# A minibinder against a bacterial four helix bundle protein

The surface that the binder covered on its target, a bacterial four helix bundle protein, consisted mainly of two helices and the loops beside them. It mixed aliphatic and aromatic side chains with arginine, lysine and glutamate.

Target sequence: MDSGLTSGVRHPGLAAGRWHTLSLAEQMGNIGSEVGRARRWRDRDHGQFESAAFRALELLELTIRDPRWRRRLKELTRVKEIFCDEVWGSRVYQTNLEALERYFNVFALYARRDK

Starting sequence of the 82-residue minibinder: MKKELLEKVYDRLEDKLLDKIDSDDVEFDIDIVLEAIDEVKEDNEDIADEFKEKVKELKKEEDDTGISEVIIYILMNKLVNK

Predicted complex (target, then binder):
């Protein structure tokens, strides 16, 4: 893995360095965009649905590893658990992608709040 | 009616959650969720009481592990679906 930081850097998601420059609201907004794509494709194209869901998970894991958000770690890991259960699990939380998208959109709204 | 009240609760709780996005000291406080319900309920007392009971049940299911008001936000569809 560790062949100098950029091996397999087709990480579209701003490998850890650039992702770390985004605010929490910006990171969560990007995740929400992928969740929205997953919701749109879920019943229309399984490949696109899986691609969007995997991207959302990948970005969420980058946010979880960002040390600036340590005090939110319980929240972030629970969100990951709920998301993964909804997409690949037994759906025991009985939520849906719309509710998850709404959660992430709170952060997008925060990033766009102008004074 | 439940759907309309739920949307008002979402909007009110959104404002409270936006304040917590800036906070480094986040303690879970179910009272903020219950307060939001009371603030928007107006004439919908029966529905509001039902929502508050479901919120308390959700907190118990999480075993007081510090579930944040935002996680309750994700699970609030359970308030209207049953």
């Amino acid at each position: 893995m560790d062949s100098g930081l950029t091996s397999g850097v087709r990480h579209p998601g701003l490998a850890a360095g650039r992702w770390h420059t985004l605010s929490l609201a910006e990171q969560m907004g990007n995740i929400g965009s992928e969740v929205g794509r997953a919701r749109r494709w879920r019943d229309r194209d399984h490949g696109q649905f899986e691609s969007a869901a995997f991207r959302a998970l990948e970005l969420l894991e980058l946010t979880i590893r960002d040390p600036r958000w340590r005090r939110r770690l319980k929240e972030l890991t629970r969100v990951k658990e709920i998301f993964c259960d909804e997409v690949w699990g037994s759906r025991v939380y009985q939520t849906n992608l719309e509710a998850l998208e709404r959660y992430f959109n709170v952060f997008a709204l925060y990033a766009r709040r102008d004074k | 009616m439940k759907k309309e009240l739920l949307e008002k609760v979402y909007d009110r709780l959104e404002d409270k959650l936006l304040d917590k996005i800036d906070s480094d000291d986040v303690e879970f406080d179910i009272d903020i969720v219950l307060e939001a319900i009371d603030e928007v309920k107006e004439d919908n007392e029966d529905i509001a009481d039902e929502f508050k009971e479901k919120v308390k049940e959700l907190k118990k299911e999480e075993d007081d592990t510090g579930i944040s008001e935002v996680i309750i936000y994700i699970l609030m569809n359970k308030l209207v679906n049953k």

All structures and binding outcomes described here were computed, and none was measured.

In the starting complex, the binder's first helix and the following loop lay against target Arg102, Val106, Phe107 and Tyr110. Its fourth helix covered target Glu75, Arg78, Ile82 and Tyr103. A script chose the mutations, and each trial was built on and compared with the best design so far, called the reference.

## Trial 1: Leu18→Ile, Val26→Leu and Glu42→Gly

Carrying Leu18→Ile, Val26→Leu and Glu42→Gly, the modelled complex appeared about as stable as the reference. Binder residue 18 shifted from target Val106 and Tyr110 to Leu109 and Arg113, while the longer leucine at loop position 26 reached target Arg72 and Phe107. Position 42, in the second helix, had no lasting contact either way. The mutations were not kept.

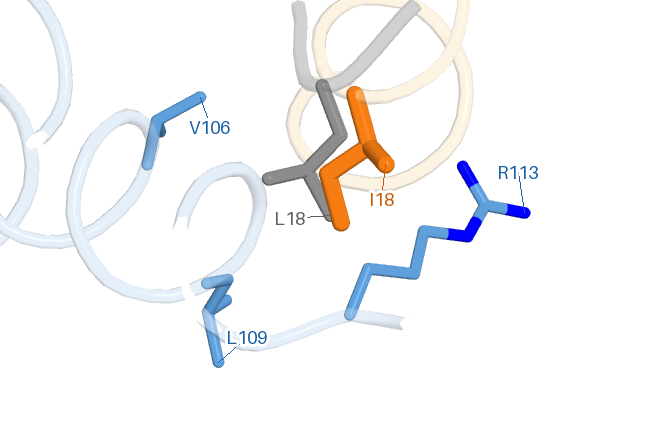
Leu18→Ile near target Val106, Leu109 and Arg113, with the old binder overlaid on the new pose, the old side chain gray, the new orange and target residues blue. Dashes in these pictures mark polar contacts in a single prediction; only those that persist from model to model count as bonds in the text.

## Trial 2: Glu7→Trp, Tyr10→Arg and Glu14→Phe

Per the model, Glu7→Trp, Tyr10→Arg and Glu14→Phe together probably impaired recognition of the target. In the binder's first helix, Glu7 had formed a salt bridge with target Arg102, Tyr10 had rested against that arginine, and Glu14 had grazed target Val106 and Leu109. The variant could not be placed reliably and was dropped. Removing acids and adding a positive charge near Arg102 may have been responsible.

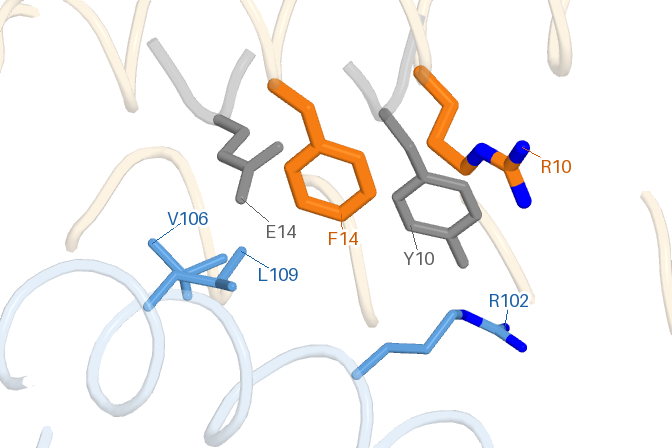
Glu14→Phe and Tyr10→Arg with target Arg102, Val106 and Leu109.

## Trial 3: Glu69→Gly

What Glu69→Gly did to predicted binding was essentially nothing. The glutamate, at the start of the fourth helix, had no persistent partner on the target. Glycine made a backbone hydrogen bond to target Glu75, and binder Thr65 met target Lys74, but the reference stood.

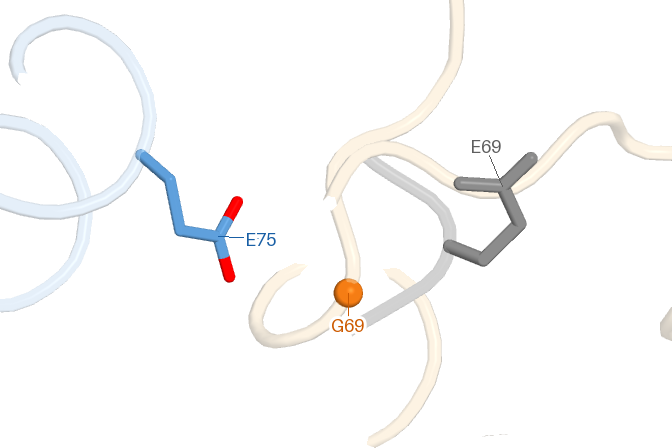
Glu69→Gly beside target Glu75.

## Trial 4: Lys78→Trp

With Lys78→Trp included, the binder was expected to underperform the reference. The lysine, late in the fourth helix, had only brushed target Tyr93 and Gln94. No dependable pose emerged for the bulkier tryptophan variant, so contacts could not explain the loss. Lysine stayed.

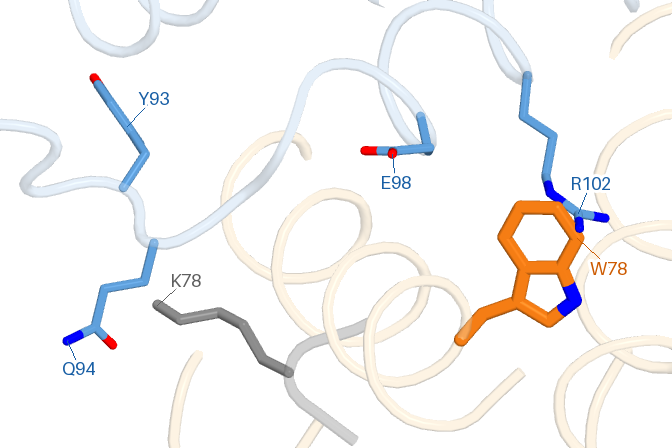
Lys78→Trp overlaid on the earlier pose, with target Tyr93, Gln94, Glu98 and Arg102.

## Trial 5: Leu18→Ile, Val26→Leu and Ile71→Arg

For Leu18→Ile, Val26→Leu and Ile71→Arg, predicted affinity improved, and the variant became the reference. Binder Ile18 stayed on target Val106 and Tyr110, while binder Leu26 gained target Arg72, Glu75 and Phe107. In the fourth helix, Ile71 had lain against target Glu75 and Arg78; the arginine lay against Arg78 and Tyr93, despite the like charge. Binder Ser68 gained a hydrogen bond to target Glu75, although binder Ile74 lost its bond to target Thr95.

The neutral result of trial 1 pointed toward the new arginine as the useful change, but Glu42→Gly in that variant made the comparison imperfect.

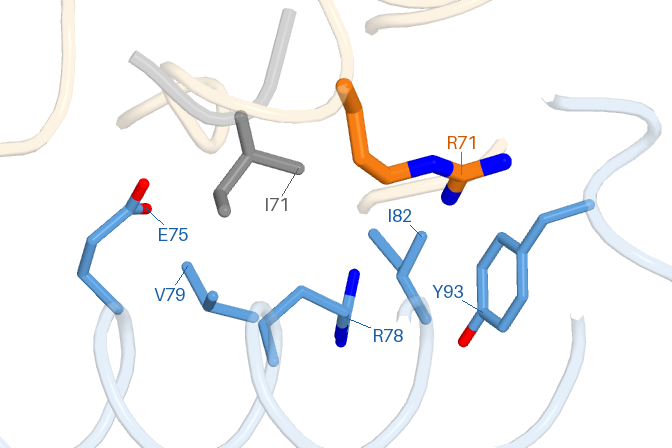
Ile71→Arg among target Glu75, Arg78, Val79, Ile82 and Tyr93.

## Trial 6: Glu69→Gly

Carrying Glu69→Gly, the computed complex appeared more stable than the reference, and the mutation was kept. In this background, binder Glu69 already made a backbone hydrogen bond to target Glu75, with the two carboxylates close together. Glycine preserved the bond and removed the charge, and binder Leu17 gained contact with target Tyr103. Relief of repulsion would explain why the same mutation did little in trial 3, where the glutamate had not been held near Glu75.

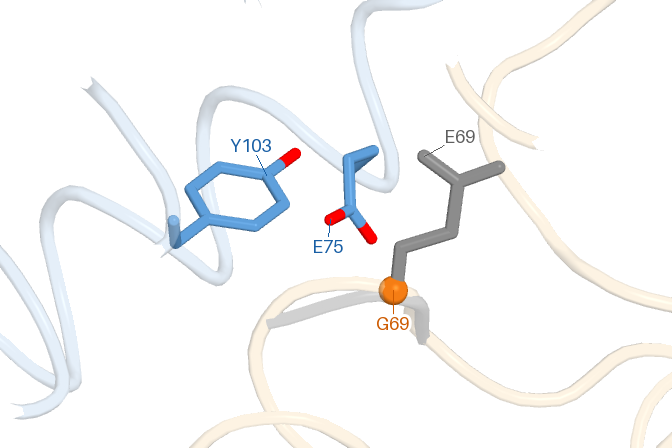
Glu69→Gly with target Glu75 and Tyr103.

## Trial 7: Ser23→Trp

Per the model, Ser23→Trp probably enhanced recognition of the target. The serine, in the loop after the first helix, had only skimmed target Arg72. Tryptophan lay across target Val106, Phe107 and Tyr110, and burial of this nonpolar patch under a broad indole ring was the likely benefit. Binder Asp11 and Glu14 also gained salt bridges to target Arg102, while binder Ile18 left target Val106. The mutation was carried forward.

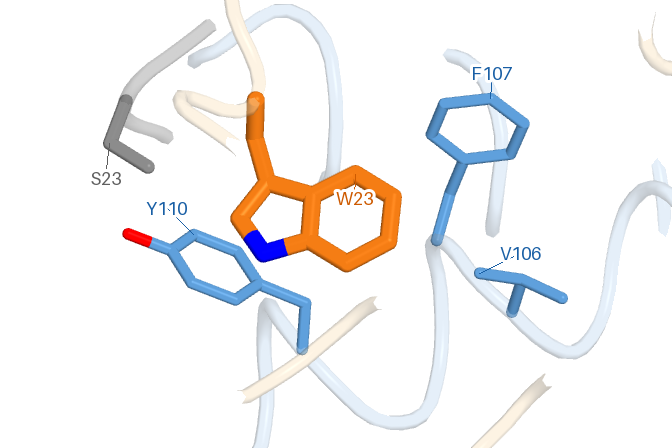
Ser23→Trp with target Val106, Phe107 and Tyr110, the old binder overlaid on the new pose.

## Trial 8: Tyr10→Leu

Tyr10→Leu did essentially nothing to computed binding and was not adopted. The tyrosine in the first helix had leaned on target Arg102, which leucine hardly reached. Binder Glu14 and Ile18 also lost contacts, while binder Asp25 and Glu62 gained salt bridges to target Arg72 and Arg78, respectively. The aromatic ring seemed dispensable.

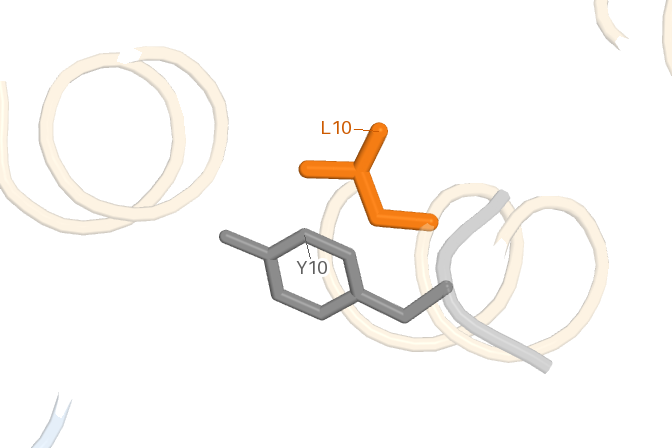
Tyr10→Leu, the old binder overlaid on the new pose, with no target residue near enough to draw.

## Trial 9: Ile74→Val

As long as Ile74→Val was included, the binder was predicted to track the reference closely. From the fourth helix, both side chains touched target Ile82, Tyr93 and Thr95, which suggested that isoleucine's extra carbon contributed little. The reference was unchanged.

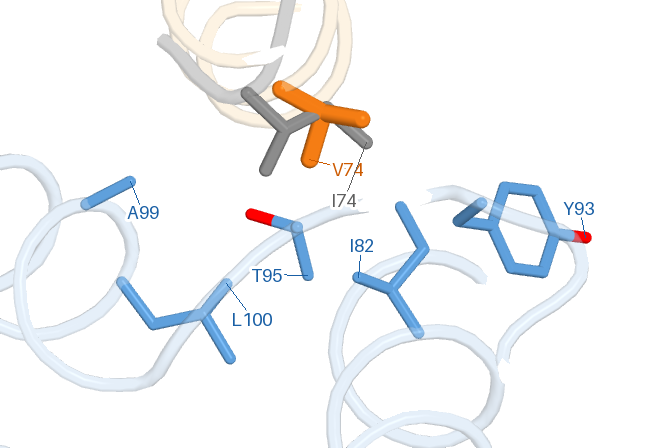
Ile74→Val among target Ile82, Tyr93, Thr95, Ala99 and Leu100.

## Trial 10: Val70→Phe

For Val70→Phe, predicted affinity was severely compromised. The valine, in the fourth helix, had nestled among target Arg78, Val79, Ile82 and Tyr103. Phenylalanine kept these neighbours and added target Leu100, but binder Gly69 lost its hydrogen bond to target Glu75, and binder Ser68 came away from target Arg78. The ring was probably too large for the space and displaced the start of the helix. Valine was retained.

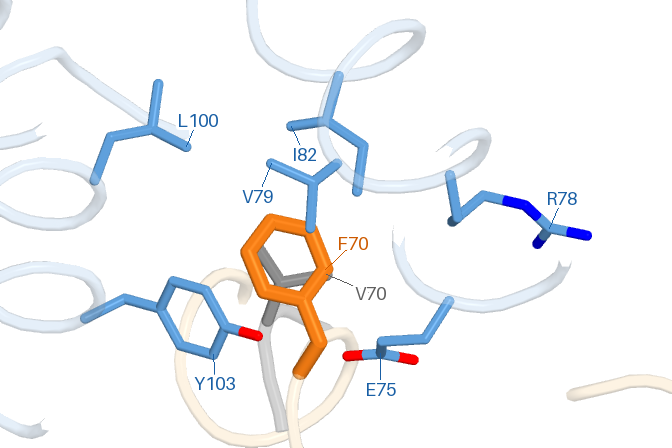
Val70→Phe among target Glu75, Arg78, Val79, Ile82, Leu100 and Tyr103.

## Trial 11: Asp25→Glu

With Asp25→Glu, the modelled complex appeared about as stable as the reference, which stayed in place. The loop aspartate had made glancing contact with target Arg72, whereas the longer glutamate formed a salt bridge with target Arg71. Surface ion pairs often barely repay the cost of shedding water and ordering side chains, as may have happened here.

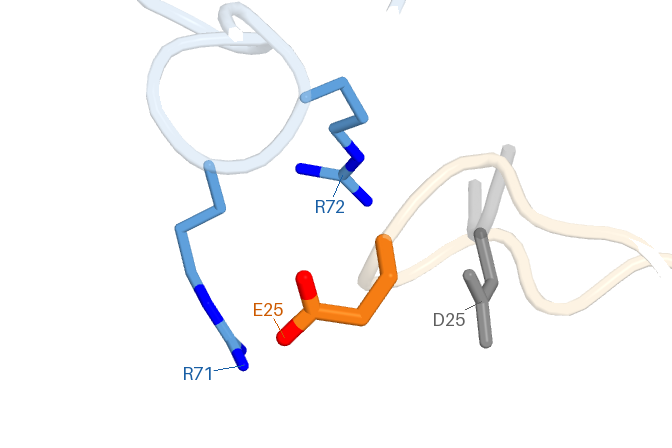
Asp25→Glu with target Arg71 and Arg72.

## Trial 12: Lys20→Leu, Asp22→Glu and Glu62→Leu

Per the model, Lys20→Leu, Asp22→Glu and Glu62→Leu probably impaired recognition greatly, and they were discarded. None of the original residues, in the first helix and two loops, had a steady target contact in the reference. Binder Glu22 and Ile21 now met target Tyr110, but neither leucine found a partner, and binder Asp11 and Glu14 lost their salt bridges to target Arg102. The first helix may have shifted, though no single mutation could be blamed.

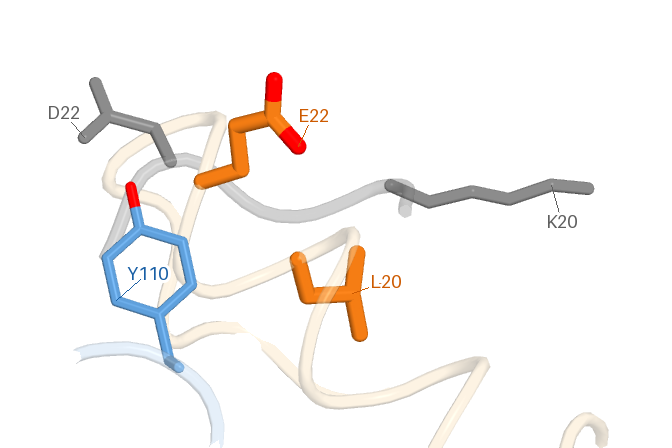
Asp22→Glu and Lys20→Leu with target Tyr110.

## Trial 13: Asp24→Thr

What Asp24→Thr did to predicted binding was reduce it. The loop aspartate had held target Arg72 through a backbone hydrogen bond, packing and a salt bridge. Threonine kept the backbone bond but offered a neutral hydrogen bond in place of the ion pair. The negative charge therefore seemed useful here, and aspartate stayed.

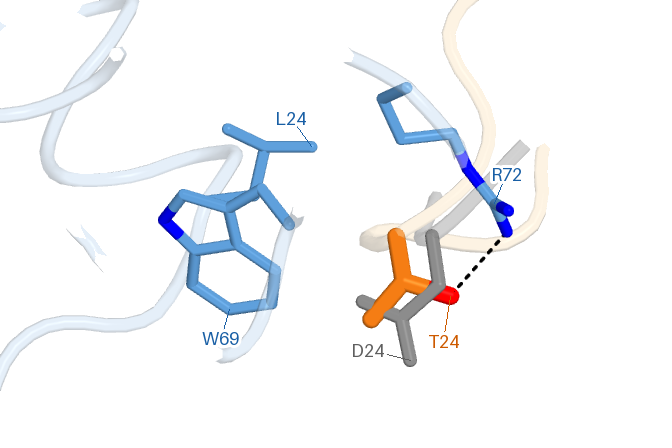
Asp24→Thr with target Leu24, Trp69 and Arg72.

## Trial 14: Arg71→Val

With Arg71→Val included, the binder was expected to fall far short of the reference, so arginine was kept. Valine still touched target Arg78 and removed the pairing of like charges, while binder Ile18 lost contact with target Tyr110. These changes did not readily explain so large a loss. Together with trial 5, the result suggested that this helical position suited a long, flexible side chain better than β-branched valine or isoleucine.

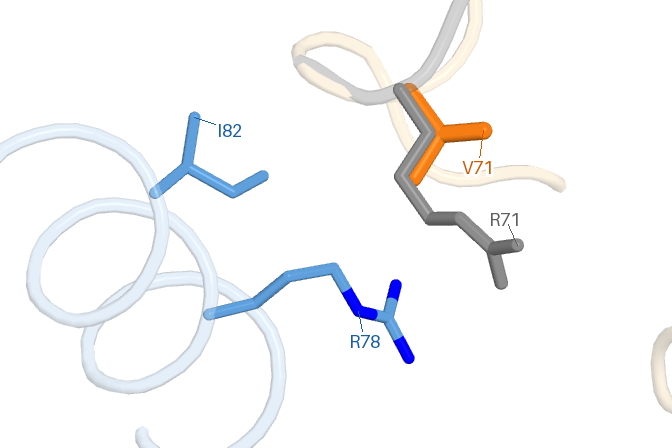
Arg71→Val with target Arg78 and Ile82.

## Trial 15: Asp64→Gly

For Asp64→Gly, computed affinity was essentially unaltered. The loop before the fourth helix lost its salt bridge to target Lys74, and binder Trp23 gained contact with target Leu24. That ion pair appeared expendable, but the mutation was not carried forward.

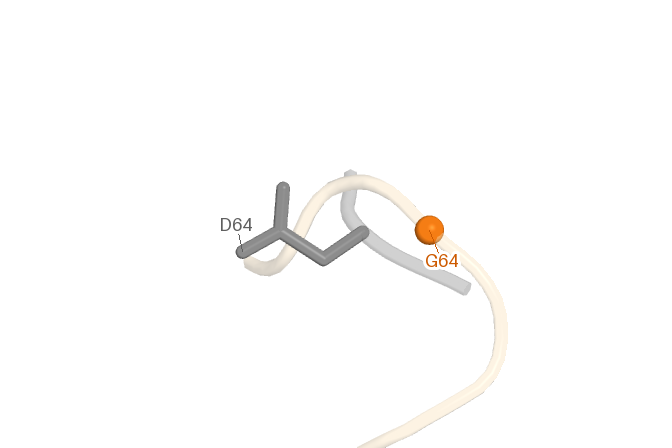
Asp64→Gly, the old binder overlaid on the new pose, with no target residue close enough to show.

## Trial 16: Asp11→Glu and Tyr73→Phe

Carrying Asp11→Glu and Tyr73→Phe, the modelled complex appeared more stable than the reference, and both mutations were kept. Binder residue 11 gave up its salt bridge to target Arg102 for a marginal contact. In the fourth helix, Phe73 retained the tyrosine's contacts with target Arg102 and Tyr103 and added Val106. Binder Ile18 also regained target Val106, and binder Asp24 bonded to the backbone of target Leu24 and Ala25. Losing the hydroxyl may have let the ring settle against nonpolar surface, but neither mutation was tested alone.

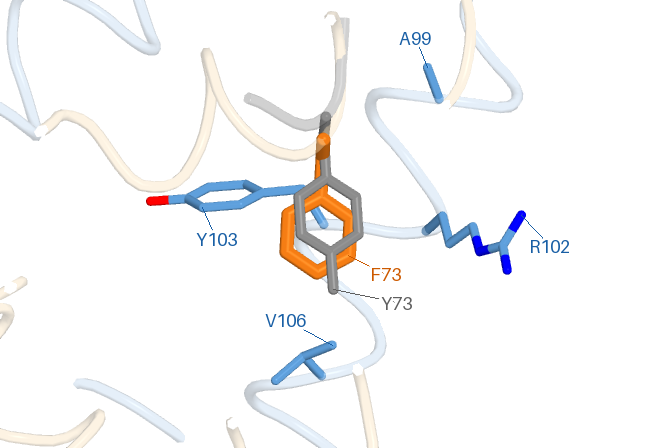
Tyr73→Phe among target Ala99, Arg102, Tyr103 and Val106.

## Trial 17: Leu26→Pro and Phe73→Trp

Per the model, Leu26→Pro with Phe73→Trp probably impaired recognition severely, and the pair was rejected. Binder Leu26 had touched target Leu24, Arg72, Glu75, Leu76 and Phe107; proline retained only Arg72, adding a backbone hydrogen bond to it. Tryptophan had the same partners as phenylalanine. Lost packing in the loop was a plausible cause, although crowding by the indole could not be excluded.

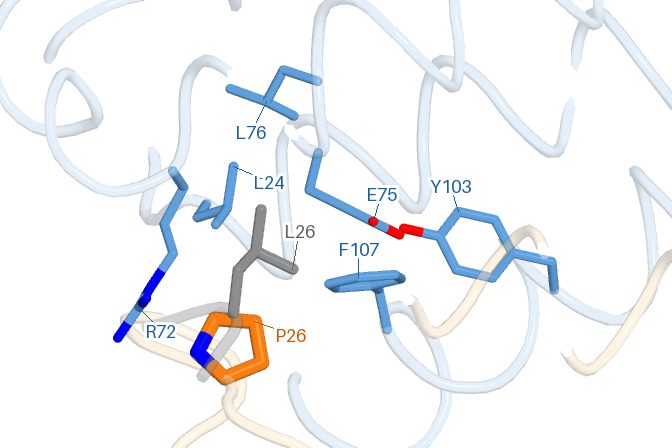
Leu26→Pro with target Leu24, Arg72, Glu75, Leu76, Tyr103 and Phe107.

## The final design

The best design came from trial 16 and was predicted to bind far better than the start, with a confidently modelled interface. It carried Asp11→Glu, Leu18→Ile, Ser23→Trp, Val26→Leu, Glu69→Gly, Ile71→Arg and Tyr73→Phe.

Final sequence: MKKELLEKVYERLEDKLIDKIDWDDLEFDIDIVLEAIDEVKEDNEDIADEFKEKVKELKKEEDDTGISGVRIFILMNKLVNK

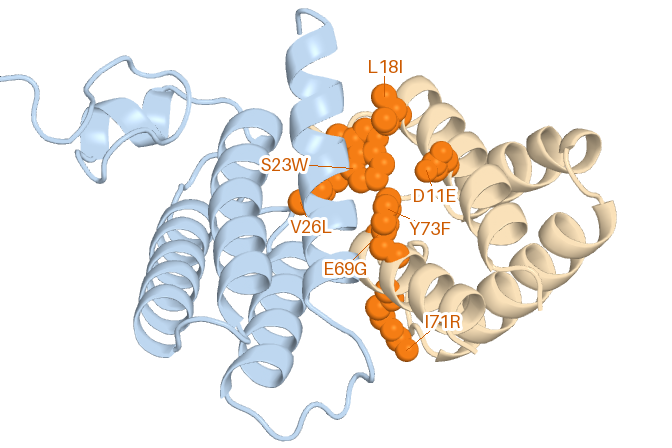
The final complex, with the target pale blue, the binder pale orange and side chains differing from the start as orange spheres.

## What the target wanted from a binder

In the loop after the binder's first helix, the predictions favored a large aromatic at position 23 over target Val106, Phe107 and Tyr110, and an aspartate at 24. Leucine at 26, reaching target Leu24, Leu76 and Phe107, belonged to every improved design, though its effect was never isolated.

In the fourth helix, they favored glycine at 69 beside target Glu75, a compact valine at 70 and arginine at 71. The best design placed phenylalanine at 73 against target Tyr103 and Val106, and either isoleucine or valine served at 74. Acids on the first helix facing target Arg102 seemed worth preserving, while binder positions 10, 25 and 64 tolerated the substitutions tried.

The predictions argued against an acid held close to target Glu75, a bulky ring at binder position 70, valine at 71, loss of the charge at 24 and, less certainly, proline at 26 and tryptophan at 78.